# Changing a minibinder against an SCP2 domain-containing protein

The target is an SCP2 domain-containing protein from Alphaproteobacteria.

Target sequence: MKFIKNIKKSVNSKTELVNKGKWVTLKFVLGVNEKDFIFTINSGKIVSIEKRKVDTDTGLFKISASLNSWQKHWLHMPPRDFHDLFAMLSKKIVKIEGNILPLMQNLQYFKDIIASIRNDKVND

Starting binder: MSEKYRTALRVIEDSDLSPEVKRAKLKMVETGKSDDVEALIKSDKATDYEKGMLEIFILLMRMN

The predicted pose of the binder on its target:
């Protein structure tokens, strides 16, 4: 689960990425196996990522997949079907549900923040 | 209501997808009929990326 928290550090350190989401102020849910993580975003900056404790604590939309699928997505060189979120959607590897209007309005921002740790490397 | 349709039209305009995909999306915006979009999803005429975009486009258009 530390890779989930590493998304916050990775995104917030990238000024261009934060600016890409400057109009995004919302909560969304990232599902990893049976666990849900609520992302709170303010003007493109990730304020918090917290494990959901109760079903009523939620976000506008949810993007979910297995841990194994997310690990493949976050590889430096993801497998063909795991590189792009919407290829994963068409293959039923990812499920997307809820109010997707802000997702569609800021599609590249959400794809980029979810993939943000892909370039994190063990170096130094 | 109108924000949904403005977003859908922007998605169609901004995409670098084939004319066939754009036409299918426009039909759904204009008529509510998703049959051409669904046919493209089931075909081999669209890439996996394009099929994913079509699936989420259906979700967008059917949102309350």
């Amino acid at each position: 689960m530390k890779f989930i928290k590493n998304i916050k550090k990775s995104v917030n350190s990238k000024t261009e990425l934060v600016n890409k989401g400057k109009w995004v102020t919302l909560k969304f849910v990232l599902g990893v196996n049976e666990k849900d993580f609520i992302f709170t975003i303010n003007s493109g900056k990730i304020v918090s990522i917290e494990k959901r404790k109760v079903d009523t604590d939620t976000g506008l939309f949810k993007i979910s997949a297995s841990l194994n699928s997310w690990q493949k997505h976050w590889l430096h060189m993801p497998p063909r079907d795991f590189h792009d979120l919407f290829a994963m959607l068409s293959k039923k590897i990812v499920k997307i549900e809820g109010n997707i209007l802000p997702l569609m309005q800021n599609l590249q921002y959400f794809k980029d923040i979810i993939a943000s740790i892909r370039n994190d490397k063990v170096n130094d | 209501m109108s924000e949904k349709y403005r977003t859908a039209l922007r998605v169609i305009e901004d995409s670098d997808l084939s004319p066939e995909v754009k036409r299918a999306k426009l039909k759904m915006v204009e008529t509510g009929k998703s049959d051409d979009v669904e046919a493209l999803i089931k075909s081999d005429k669209a890439t996996d990326y394009e099929k994913g975009m079509l699936e989420i486009f259906i979700l967008l258009m059917r949102m309350n």

All structures and outcomes here are computed predictions, not laboratory measurements.

## Step 1: Y49F/L59E

With Y49F/L59E, predicted affinity falls sharply. Both positions lie in binder helix 4, where Tyr49 rests against target Asp84 and Leu59 grazes target Ile96 and Ile100. The variant has no reliable modelled placement. A charge beside two isoleucines may be costly, but this step cannot separate the changes.

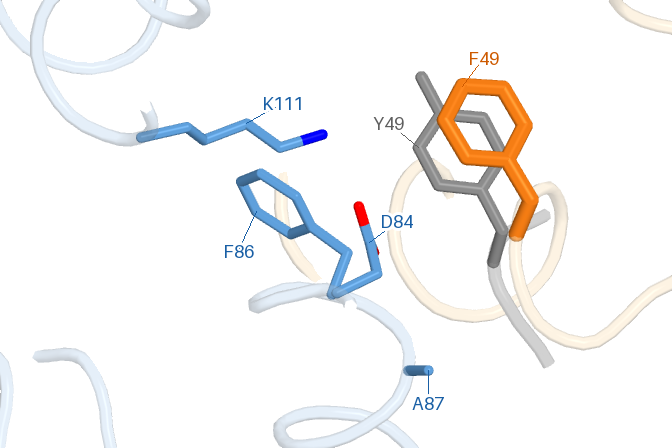
Y49F laid onto the baseline pose, with the old side chain gray, the new one orange and target Asp84, Phe86, Ala87 and Lys111 blue. Here and below, any dashes link polar atoms that lie close in one sampled model; the description keeps to bonds found in a majority of the models.

## Step 2: K51S/L60I

K51S/L60I brings a steep fall in predicted affinity. In baseline helix 4, Lys51 only brushes target Ser90, while Leu60 sits against target Leu101 and Met104. No convincing complex emerges afterward. Isoleucine branches nearer the backbone than leucine and may fit this hydrophobic patch poorly, though the serine could also weaken the helix.

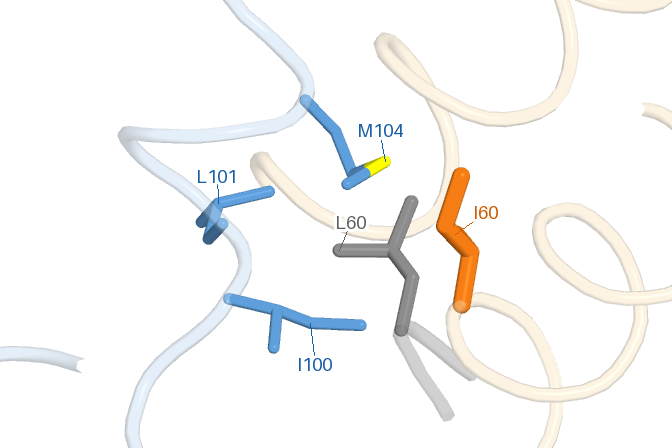
L60I beside target Ile100, Leu101 and Met104.

## Step 3: D48K

Predicted affinity falls far with D48K. Binder Asp48, in helix 4, forms a salt bridge with target Lys91, contacts Ala87 and hydrogen-bonds through its backbone to Ser90. It also lies near the like-charged target Asp81. The lysine variant cannot be placed with confidence, suggesting that repulsion from Lys91 outweighs any relief near Asp81.

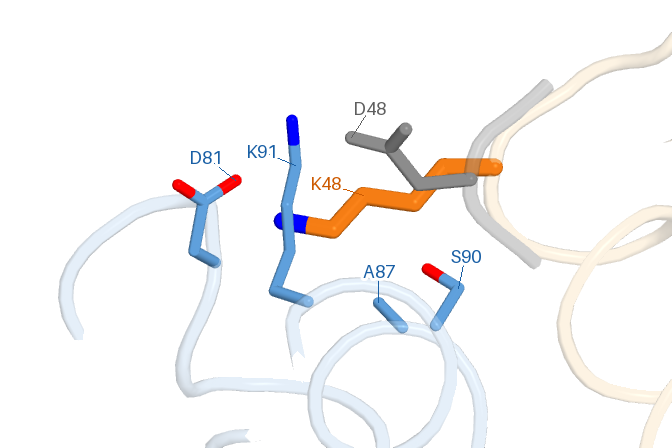
D48K overlaid on the baseline pose, with target Asp81, Ala87, Ser90 and Lys91.

## Step 4: Y49F

Y49F alone leaves predicted affinity about level. Binder Phe49 keeps the tyrosine's contact with target Asp84 and adds target Phe86, so the hydroxyl looks dispensable. This points to L59E as the likely source of the fall in step 1. The starting design remains the baseline.

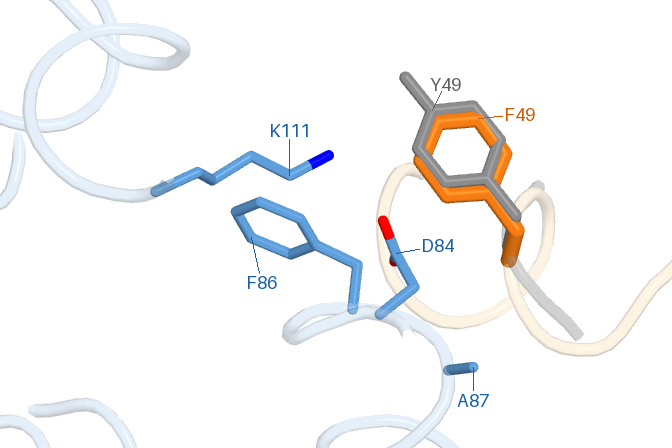
Y49F next to target Asp84, Phe86, Ala87 and Lys111.

## Step 5: D48A/I56M

For D48A/I56M, predicted affinity falls heavily. Alanine cannot make the salt bridge from binder Asp48 to target Lys91. Binder Ile56, in helix 4, nestles among target Phe86, Ile96, Ile100 and Met104, and methionine is longer and more flexible. The new arrangement is too uncertain to read, and either change could contribute.

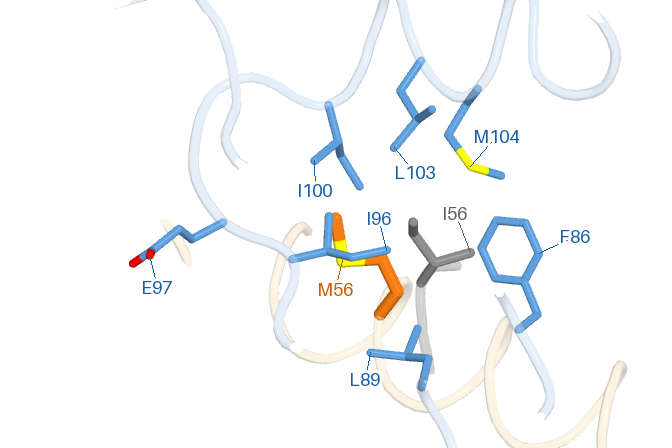
I56M overlaid on the baseline pose, with target Phe86, Ile96, Ile100 and Met104 among its neighbours.

## Step 6: L59I/L60I

L59I/L60I causes a large fall in predicted affinity. Binder Leu59 skims target Ile96 and Ile100, and binder Leu60 meets target Leu101 and Met104, but the isoleucine pair yields no dependable complex. As in step 2, shape at position 60 may matter, although L60I is not isolated in either step.

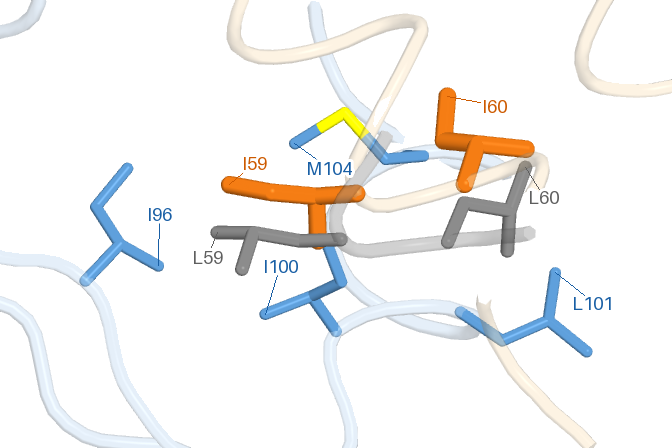
L59I and L60I facing target Ile96, Ile100, Leu101 and Met104.

## Step 7: E55Q

With E55Q, predicted affinity rises. Glu55, in binder helix 4, forms a salt bridge with target Lys92. The neutral glutamine gives that up and only grazes target Leu89 and Ser90. These contacts do not explain the gain, but they show that a modelled salt bridge can be expendable. E55Q enters the baseline.

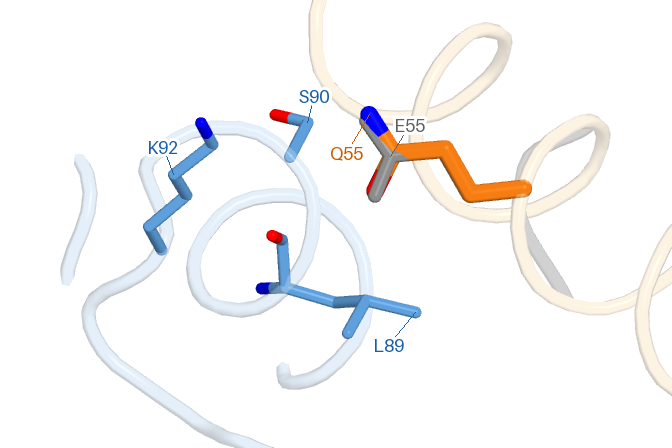
E55Q near target Leu89, Ser90 and Lys92.

## Step 8: T7H/M63H

Predicted affinity falls steeply with T7H/M63H. Thr7, in binder helix 1, fits against target Leu101, Met104 and Gln105 and hydrogen-bonds to Gln105. Binder Met63, in a loop, also leans on Leu101 in this baseline. The variant's placement is unresolved. A histidine ring may be too bulky for position 7, but the loop change could share the blame.

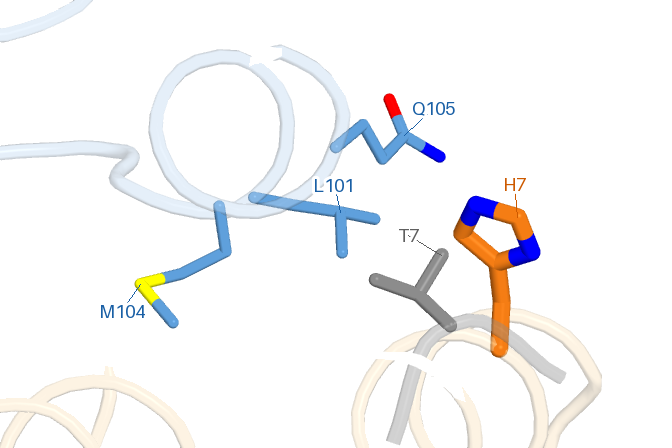
T7H with target Leu101, Met104 and Gln105.

## Step 9: E3V/L59M

E3V/L59M gives a rise in predicted affinity. In binder helix 1, Glu3 contacts target Leu101 and hydrogen-bonds to target Gln105, whereas Val3 just brushes both. Binder Met59 settles against target Ile100, which leucine hardly reaches, and binder Met63 gains contact with target Asn99. Better hydrophobic packing may outweigh the lost hydrogen bond, though neither change can be credited alone. Both are carried forward.

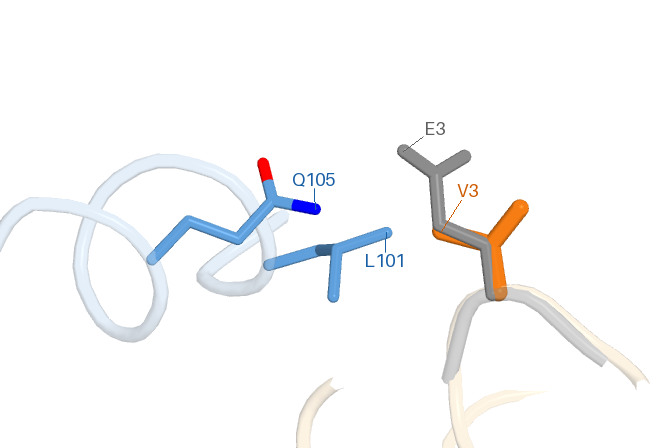
E3V beside target Leu101 and Gln105.

## Step 10: K4H/I56M

After K4H/I56M, predicted affinity falls sharply. Lys4, in binder helix 1, makes only glancing contact with target Leu101. Binder Ile56 is surrounded by target Phe86, Leu89, Ile96, Ile100 and Met104. With no trustworthy model of the new complex, contacts cannot apportion the loss.

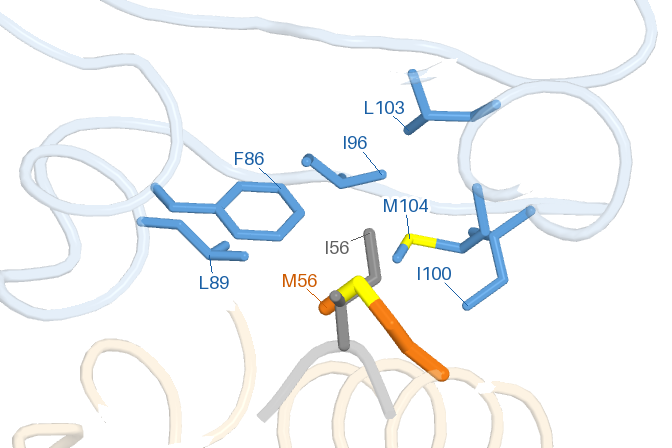
I56M amid target Phe86, Leu89, Ile96, Ile100, Leu103 and Met104.

## Step 11: Y49F/I56M

Predicted affinity falls with Y49F/I56M. Either ring at binder position 49 contacts target Asp84 and Phe86. Binder Met56 keeps all of isoleucine's partners and adds target Leu103. Since Y49F is neutral in step 4, the methionine is the likelier cause.

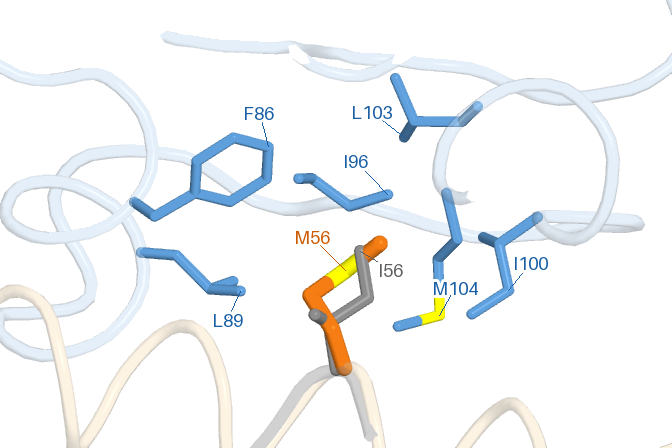
I56M and nearby target residues, including Phe86, Ile100 and Leu103.

## Step 12: I56M

With I56M alone, predicted affinity falls. Binder Met56 again reaches target Leu103, but binder Leu60 loses contact with target Met104, so the longer side chain may unsettle neighbouring packing in this baseline. The fall is smaller than in step 10, suggesting that K4H adds harm there.

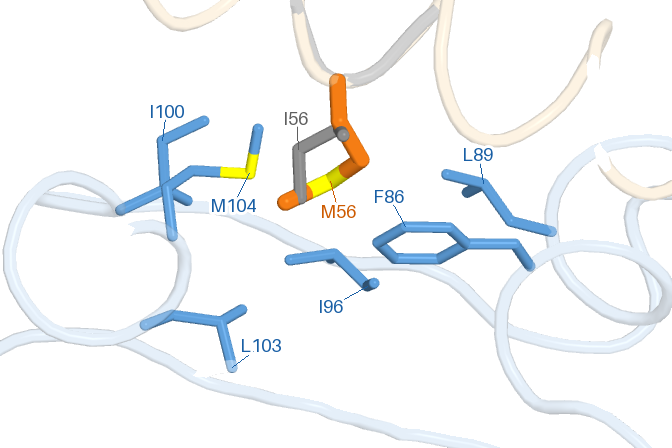
I56M with target neighbours including Ile100, Leu103 and Met104.

## Step 13: I56M/M63Q

I56M/M63Q leads to a fall in predicted affinity. Binder Gln63 keeps methionine's contact with target Asn99 and adds hydrogen bonds to it and to the backbone of target Ile100. Binder Met56 gains target Leu103, and binder Met59 gains target Ile96. The extra contacts apparently fail to offset I56M, and the baseline from step 9 stands.

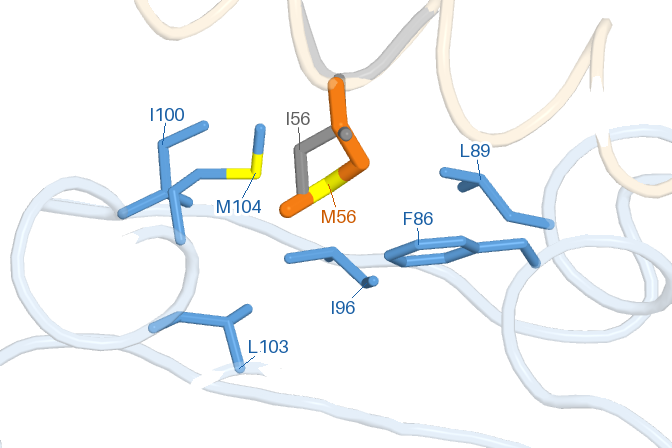
I56M among target residues including Leu89, Ile96, Ile100 and Leu103.

## Step 14: K25L

Predicted affinity rises sharply with K25L. Position 25 is in binder helix 2, and neither lysine nor leucine makes lasting contact with the target. Elsewhere, binder Phe57 gains contact with target Met104, while binder Met53 loses target Leu107. The effect is presumably indirect: leucine may improve the binder's own packing and adjust how helix 4 is presented. K25L joins the baseline.

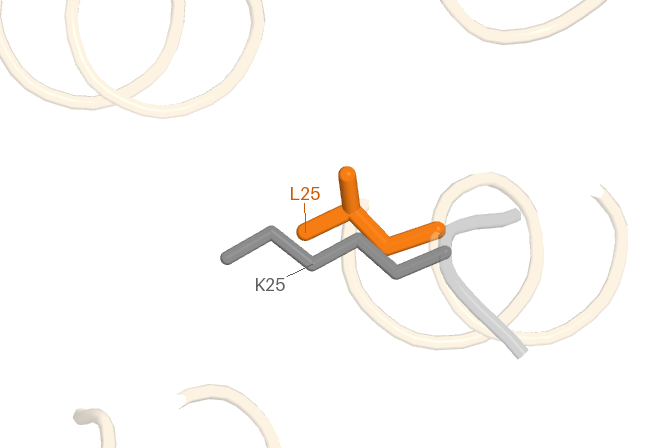
K25L, with no target residue near enough to draw.

## Step 15: I56M

On this baseline, I56M leaves predicted affinity essentially unchanged. Binder Met56 retains the isoleucine's hydrophobic partners and adds target Leu103, as before. Its cost therefore seems to depend on the rest of the binder, and its extra reach still brings no benefit. Ile56 stays.

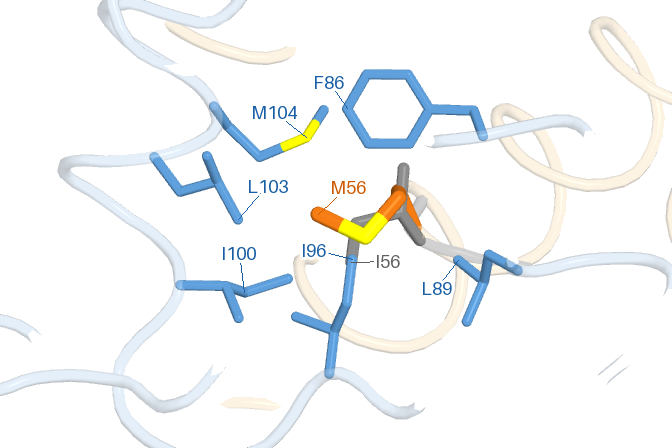
I56M against target Phe86, Leu89, Ile96, Ile100, Leu103 and Met104.

## Step 16: R10L/F57Y

With R10L/F57Y, predicted affinity falls steeply. Arg10, in binder helix 1, hydrogen-bonds to the backbone of target Gln105, and Phe57, in binder helix 4, lies against target Met104. The variant has no reliable bound arrangement. Leucine's side chain cannot make that bond, and tyrosine brings a hydroxyl to a hydrophobic contact, so either may hurt. Neither is kept.

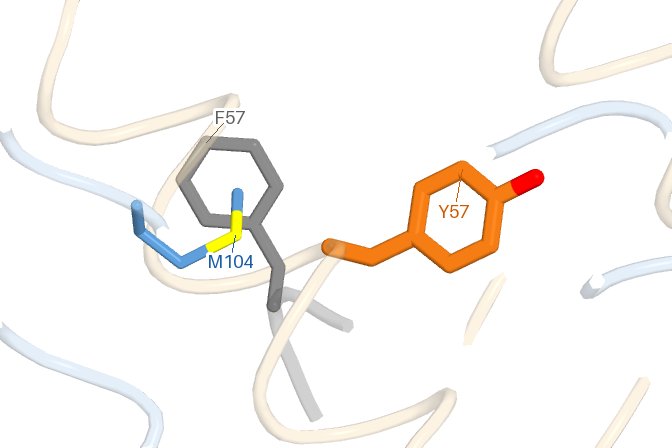
F57Y beside target Met104.

## The resulting design: E3V/K25L/E55Q/L59M

The best design is the baseline from step 14. Its predicted affinity is far above that of the start, and its interface is modelled with confidence.

Final binder: MSVKYRTALRVIEDSDLSPEVKRALLKMVETGKSDDVEALIKSDKATDYEKGMLQIFIMLMRMN

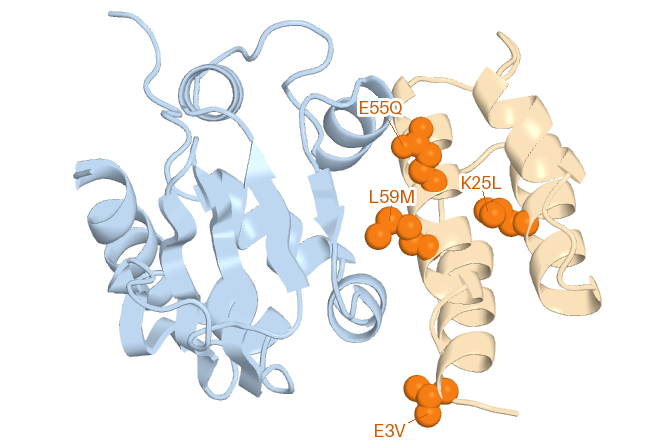
The whole final complex, with the target pale blue, the binder pale orange and side chains that differ from the start as orange spheres.

## What this target wants from a binder

The predictions favor a hydrophobic face on binder helix 4, centred on Ile56 against target Phe86, Leu89, Ile96, Ile100 and Met104. Around it, binder Met53 meets target Phe86, Phe57 meets Met104, Met59 meets Ile100, and Leu60 meets Leu101 and Met104. Binder Met63 extends this face to target Asn99 and Ile100. From binder helix 1, the compact Val3, Thr7 and Val11 together cover target Leu101 and Met104, while Arg10 hydrogen-bonds to the backbone of target Gln105.

At the polar edge, the predictions favor binder Asp48 opposite target Lys91 and glutamine over glutamate at binder position 55, and they accept tyrosine or phenylalanine at 49. Away from the interface, they strongly prefer leucine to lysine at binder position 25.

They argue against lysine at binder position 48, probably against glutamate at 59 and histidine at 4, and against methionine at 56, which is neutral at best. D48A, K51S, L59I, L60I, T7H, M63H, R10L and F57Y warrant caution, although their large predicted losses come only from paired changes. Added contacts alone do not ensure higher predicted affinity.